The target is a DUF3630 domain-containing protein from Shewanella: MKLTAIKLDRDTLSLSIQADIDFEQFELFAEPFAKALDCHVVERQWGADRHQWLLEFEGTHLQLHYEFYGDICWLSTDREDEYEVLVYLAELMKPYTN

The starting binder is a nanobody, numbered sequentially rather than by an antibody scheme: EVQLLESGGGEVQPGGSLRLSCAASGFNGPIEARSWYRQAPGKQREWVSTILNVSTFTYAESVKGRFTISRDNAKNTLYLQMSSLRAEDTAVYYCAAHLKQNSKVYQYAYWGQGTLVTVKP

In silico complex, binder last:
């Protein structure tokens, strides 16, 4: 797994991820990504122009999104008090970045 | 129900500028990612730009350096500042929004009705 950039944003409760992602074979990125972060994949959904996987990290649910046309990947949480999980996961991602 | 309404289209001369707006209503929480698409007569709809937040945004090569996407979360409004407009930018412009993850049903992007931009030859 190789990431080129990650960026936290508290205003949107999101952690953006820049990586080489193939929409049609999204699992080739997403399965190793979830495993590297010790996340359990709860649900895998996709449509014509995006993927949306539900992940779980130590009792916290996270959505992993990929939007095809914009080529944007991010993790998000629903609640303000869950943002610190994104901060922690960002630290775990640093060895894979660059 | 979620509704998206574009505005700001019109006629301009080549080299001119326009600012498109997309107001969102019916949301009870933040909209995660917002996009602009366009469709010229006789062509397929093409992606123009996507914004997640102030630090995460992308553009189609054909508009890079000329168009700027932005969003105002307090107003639930998406913007597209278009400059150095060309005849090939003539199209109906649509906004789209990706919904928050905790929906009971997996949700797709919502689309507006479109606003026409005409760049005179």

The site lies mostly on the target's strands. In the binder's CDR1, Glu32 hydrogen-bonds to target His65 and Trp74, and Ala33 rests against that tryptophan. CDR2 covers target Lys7, Asp9, Thr12, Ser14, Ser16, Ile72 and Trp74. Framework Trp47 meets the target loop at Tyr69 and Gly70, while CDR3 His98 reaches target Arg50. All structures and outcomes are computed predictions, unconfirmed by experiment. Each variant is built on and compared with the reference, the best design so far, initially the starting binder.

By the model's reckoning, L52I/T56S is a weaker binder than the reference. Binder Leu52 normally lies against target Trp74, while Thr56 hydrogen-bonds to target Ser16 and touches Ile72. Moving a branch and removing a methyl group could loosen that fit, but the variant has no reliable placement from which to read new contacts.

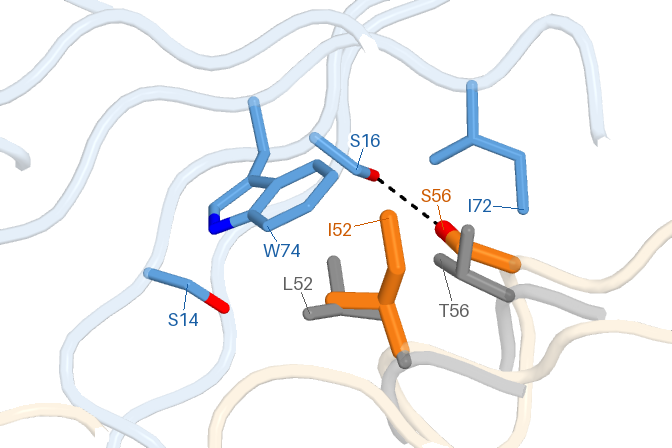
L52I/T56S near target Ser14, Ser16, Ile72 and Trp74, with old side chains in gray, new ones in orange and target residues in blue. These views use one predicted model apiece and draw its polar contacts as dashes; the discussion ignores those that don't recur across predictions.

When K104Y is introduced, predicted binding is essentially unchanged. Neither lysine nor tyrosine at this CDR3 position holds a consistent contact with the target. Binder Thr50 gains a hydrogen bond to target Glu67 without evident benefit, and the reference stays as it is.

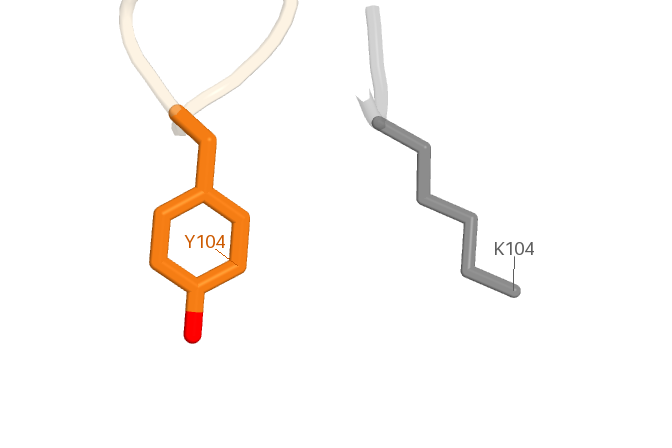
K104Y, with the old binder overlaid on the new pose and no target residue near enough to draw.

The E32Y/L52Y variant is expected to bind far less tightly than the reference. Both original side chains contact target Trp74, and Glu32 also bonds to target His65. Two bulky rings may crowd the tryptophan, though the complex is too uncertain to show this or to separate the substitutions.

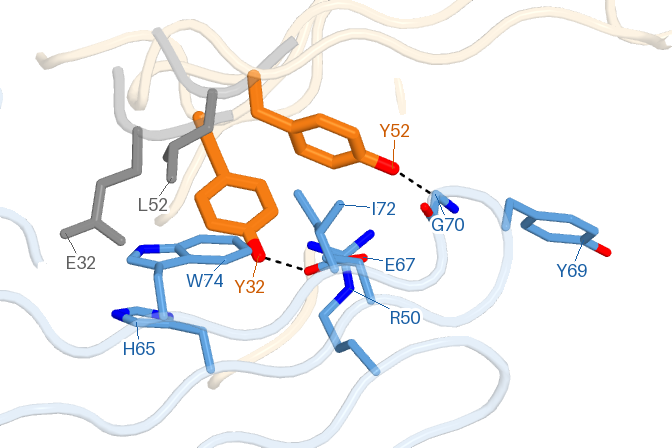
E32Y/L52Y among target residues including His65, Glu67, Ile72 and Trp74.

With N102R, predicted affinity is maintained. Binder Asn102 only grazes target Asp78, and the arginine finds no lasting partner. The hydrogen bond from binder Asn53 to target Ser14 disappears at no apparent cost, and the substitution is not kept.

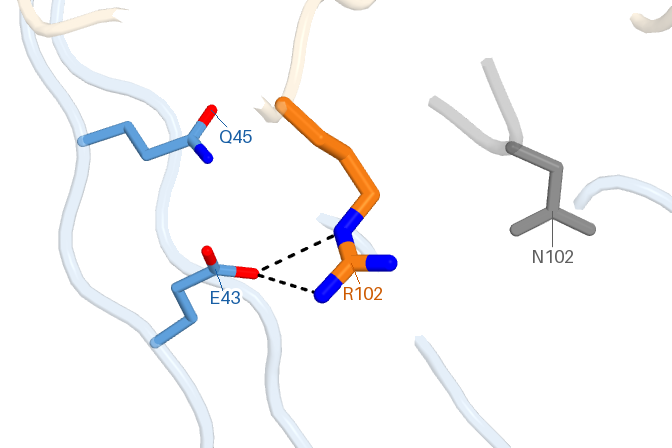
N102R near target Glu43 and Gln45, with the old binder overlaid on the new pose.

E32F is predicted to make a much looser binder. Phenylalanine cannot accept the hydrogen bonds that glutamate takes from target His65 and Trp74, and the model no longer settles on a binding position. An aromatic patch on the target does not necessarily call for an aromatic partner.

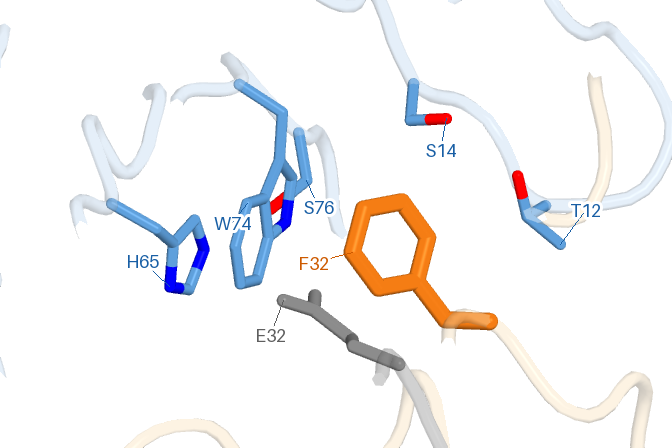
E32F beside target His65, Trp74 and Ser76.

T56S is computed to be strongly unfavorable. Serine keeps the hydroxyl that could bond to target Ser16 but lacks threonine's methyl group, and the binder's placement becomes unreliable. The methyl probably fills space against target Ile72 and helps orient the hydroxyl. The contacts do not explain why the loss is milder alongside L52I.

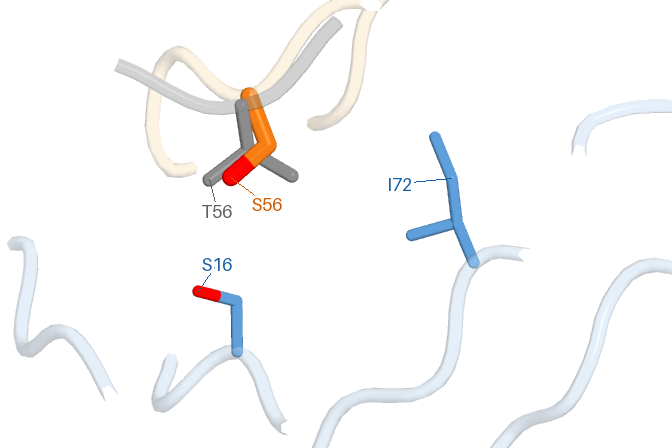
T56S beside target Ser16 and Ile72, with the variant overlaid on the earlier pose.

The model rates N53L/T56S a far weaker binder than the reference and cannot place it with confidence. Binder Asn53 sits against target Asp9 and Thr12 and hydrogen-bonds to Ser14, a polar setting that seems ill suited to leucine. However, T56S alone causes a large drop, so the cost of N53L is unknown.

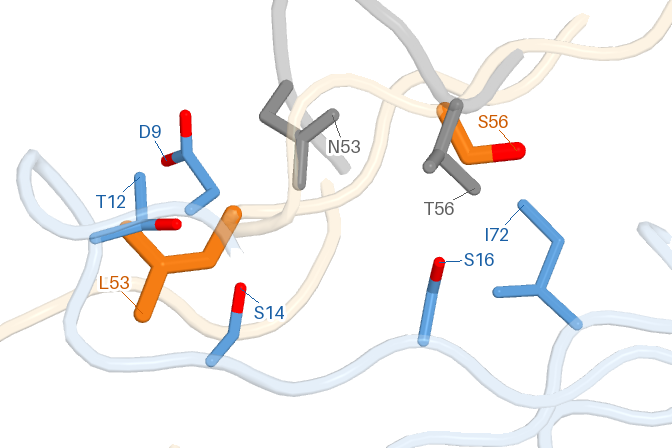
N53L/T56S overlaid on the earlier pose, near target Asp9, Thr12, Ser14, Ser16 and Ile72.

When T58L/Q101Y is introduced, predicted binding is greatly weakened. Binder Thr58 hydrogen-bonds to the backbone of target Gly70 and touches Ile72, whereas binder Gln101 only brushes target Asp78. Leucine cannot make that bond, a plausible cause, but with no dependable complex the added tyrosine may also be responsible.

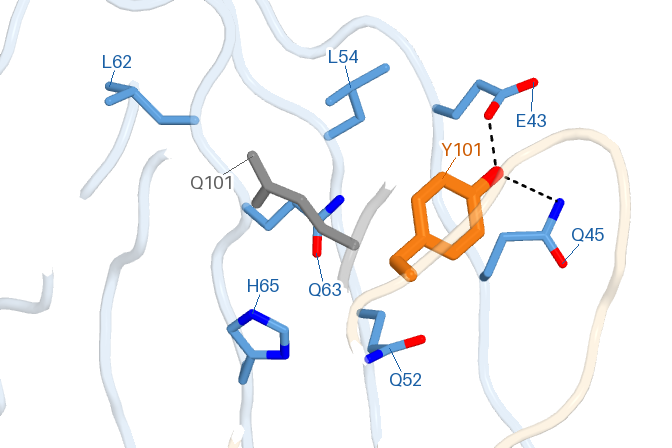
Q101Y among target residues including Gln45, Gln52, Leu54 and Gln63.

Taken alone, E32T is expected to bind far less tightly than the reference, and its position on the target is unresolved. Threonine can form hydrogen bonds, but it is shorter than glutamate and uncharged. Polarity alone seems insufficient to engage target His65 and Trp74.

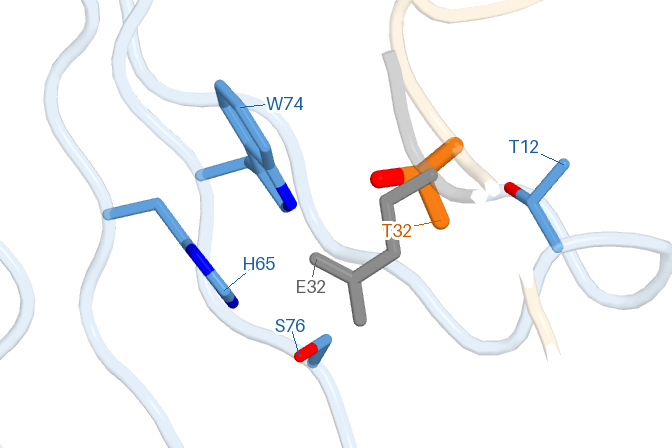
E32T near target Thr12, His65, Trp74 and Ser76.

With T58V, predicted affinity falls sharply and no clear binding mode remains. Valine has nearly the shape of threonine and could in principle still touch target Ile72, but it has a methyl in place of the hydroxyl. This points to the bond with the target's Gly70 backbone, which leucine also cannot supply.

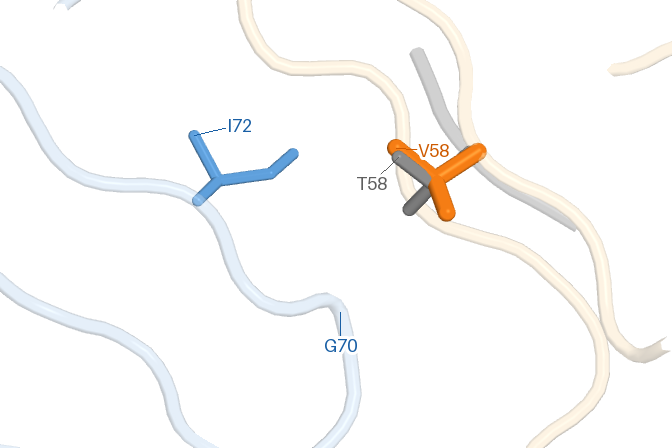
T58V overlaid on the earlier pose, beside target Gly70 and Ile72.

E32L makes the binder much looser in the model, again without a trustworthy placement. Leucine offers hydrophobic surface to target Trp74 but no acceptor for its ring NH or for target His65. Together with phenylalanine and threonine, it suggests a need for both glutamate's reach and its carboxylate.

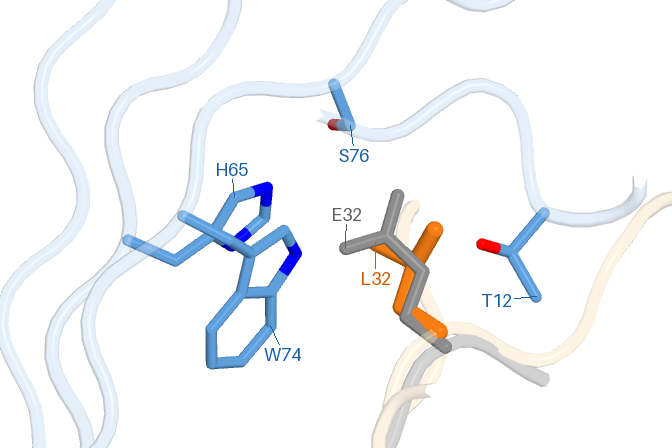
E32L near target Thr12, His65, Trp74 and Ser76.

I31L is computed to be favorable, and this variant becomes the reference. Neither isoleucine nor leucine at this CDR1 position keeps contact with the target. The gains appear in CDR3, where Lys100 now hydrogen-bonds to the backbone of target Thr12 and Tyr108 leans on target Arg50. The different branching may adjust how the binder's loops sit together.

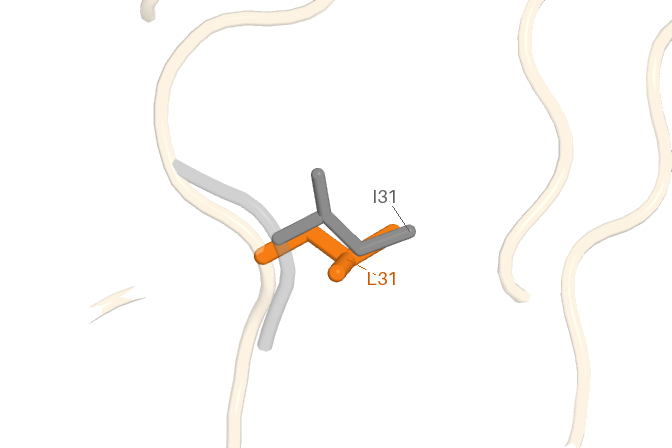
I31L, with no target residue near enough to draw.

By the model's reckoning, S55G/N102E is a far weaker binder than the new reference. Binder Ser55 lies against target Lys7, and Asn102 now skims target Gln63. Glycine could make CDR2 more flexible, and glutamate adds negative charge near an acidic target. The variant's geometry is too uncertain to distinguish these explanations.

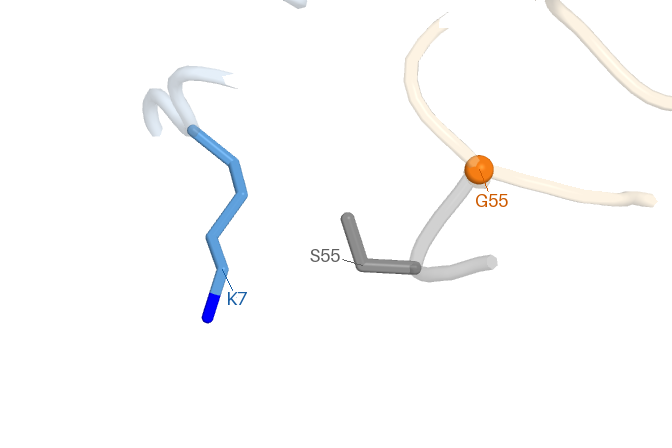
S55G overlaid on the earlier pose, beside target Lys7.

When T50A/Y106L is introduced, modelled binding is greatly weakened and the complex becomes poorly defined. In the reference, binder Thr50 touches target Ile72, and binder Tyr106 lies across target Gln45 and Gln52. Both substitutions shrink a contacting side chain, so either or both could account for the loss.

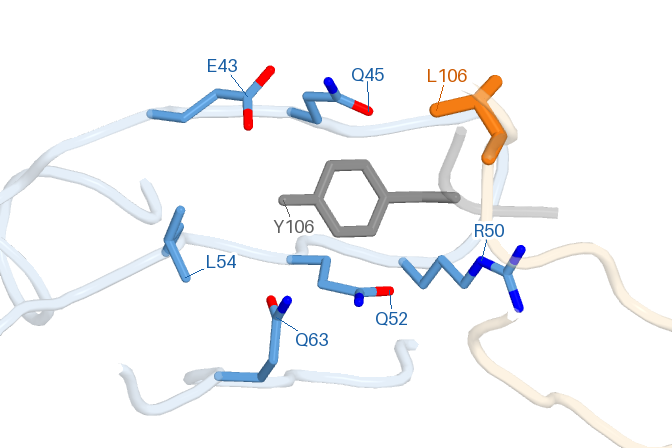
Y106L overlaid on the earlier pose, near target residues including Gln45, Arg50 and Gln52.

The A33L/S103N variant is expected to bind far less tightly than the reference. Binder Ala33 fits against target Trp74, while Ser103 has no regular partner on the target. Leucine may be too large for the space beside the tryptophan, but it is not tested alone and no reliable structure confirms a clash.

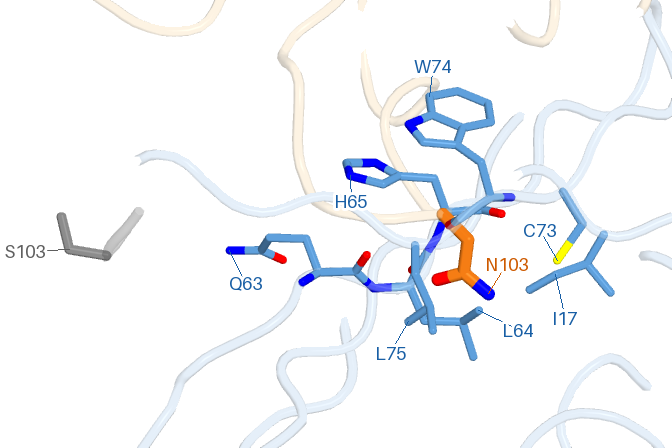
S103N overlaid on the earlier pose, near target residues including Gln63, His65 and Trp74.

With E32A/H98W, predicted affinity drops steeply and the binder cannot be firmly placed. In this reference, binder Glu32 hydrogen-bonds to target His65, Trp74 and Ser76, while His98 makes only glancing contact with target Arg50 and Gln52. Losing the carboxylate could suffice, given the other substitutions at position 32, so the effect of H98W remains open.

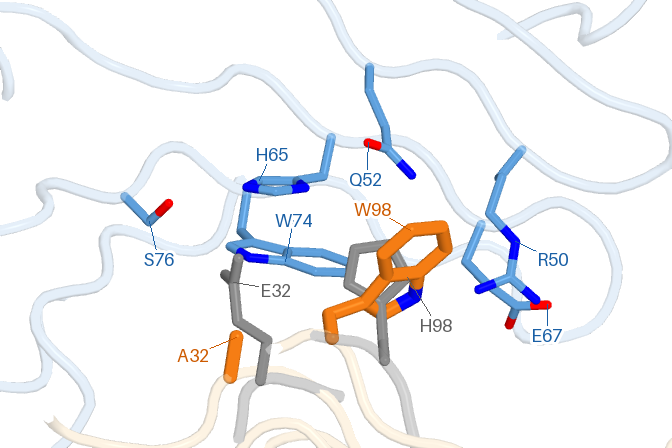
E32A/H98W near target Arg50, Gln52, His65, Glu67, Trp74 and Ser76.

A33S/K104Y is predicted to make a much tighter binder, and both substitutions join I31L in the reference. Ser33 keeps alanine's contact with target Trp74 and adds a hydrogen bond to target Glu67. Where Lys104 only brushes target Gln45, Tyr104 lays its ring against target Leu54 and His61.

Nearby, the backbones of binder Ser103 and Val105 gain hydrogen bonds to target Gln63 and Gln52, respectively. Binder Tyr106 reaches target Trp46, while binder Tyr108 leaves target Arg50. Since K104Y alone is neutral in the starting binder, the gain may come from Ser33, or from a tyrosine that helps only once Leu31 or Ser33 is present.

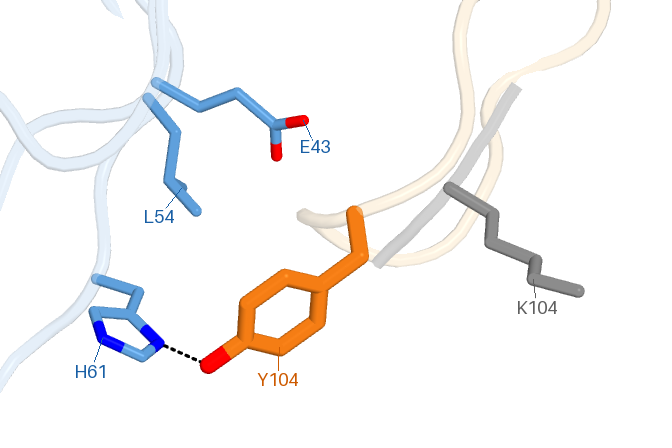
K104Y beside target Glu43, Leu54 and His61.

N53S/Y106K is computed to be strongly unfavorable, leaving no convincing arrangement of the two proteins. Binder Tyr106 by now contacts target Gln45, Trp46, Arg50 and Gln52 and hydrogen-bonds to the Gly47 backbone. Lysine gives up the ring and brings positive charge near that arginine. Serine at binder position 53 may also fall short of asparagine's target partners, Asp9, Thr12 and Ser14. The two effects cannot be separated.

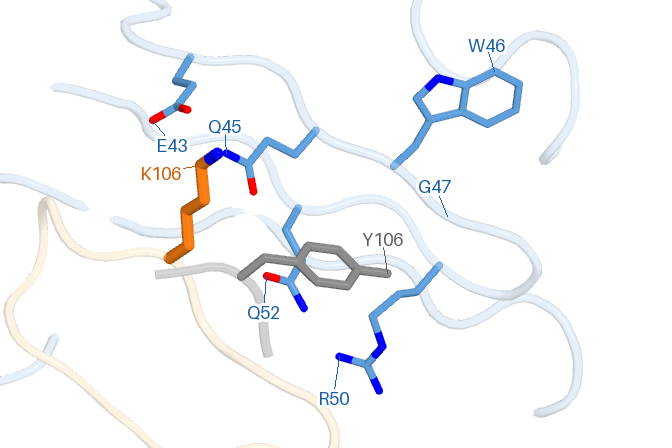
Y106K among target Glu43, Gln45, Trp46, Gly47, Arg50 and Gln52.

The model rates H98T a weaker binder than the reference. Histidine's packing against target Arg50 gives way to a hydrogen bond from threonine. Meanwhile, binder Tyr106 loses target Trp46, and the backbone of binder Gln107 loses its bonds to target Arg50 and Gln52. The histidine ring may hold the arginine and CDR3 in register in a way that the new bond does not.

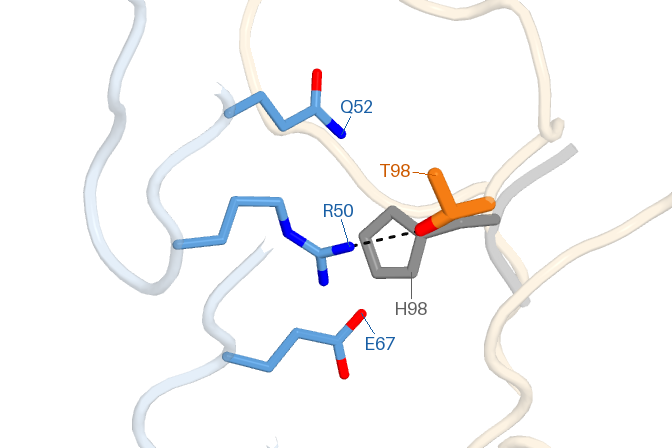
H98T near target Arg50, Gln52 and Glu67.

The best design overall is I31L/A33S/K104Y, with a confidently modelled interface and far stronger predicted binding than the start: EVQLLESGGGEVQPGGSLRLSCAASGFNGPLESRSWYRQAPGKQREWVSTILNVSTFTYAESVKGRFTISRDNAKNTLYLQMSSLRAEDTAVYYCAAHLKQNSYVYQYAYWGQGTLVTVKP

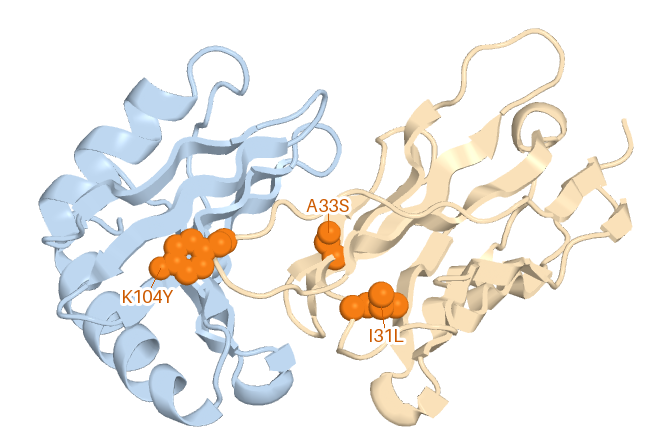
The whole final complex, with the target in pale blue, the binder in pale orange and the I31L/A33S/K104Y side chains as orange spheres.

The predictions favor a binder that surrounds target Trp74 with closely fitted side chains. Binder position 32 wants glutamate, which in the final design bonds to target Trp74 and Ser76. Position 33 suits a small residue, with serine also reaching target Glu67, and leucine at 52 lies against the tryptophan. Threonine is preferred at both 56 and 58, apparently for its methyl near target Ile72 at the former and its hydroxyl toward target Gly70 at the latter. Binder Trp47 and Asn53 keep their contacts, although neither is varied alone.

In CDR3, the favored arrangement has His98 against target Arg50, Tyr104 on target Leu54 and His61, and Tyr106 across target Gln45, Trp46, Arg50 and Gln52. The loop's backbone bonds to target Arg50, Gln52 and Gln63, and binder Leu31 seems to help indirectly. The predictions argue most clearly against replacing binder Glu32, making even conservative changes at Thr56 or Thr58, or trading His98 for threonine. On the weaker evidence of paired substitutions, they also discourage added bulk at 33 or 52 and loss of the ring at 106.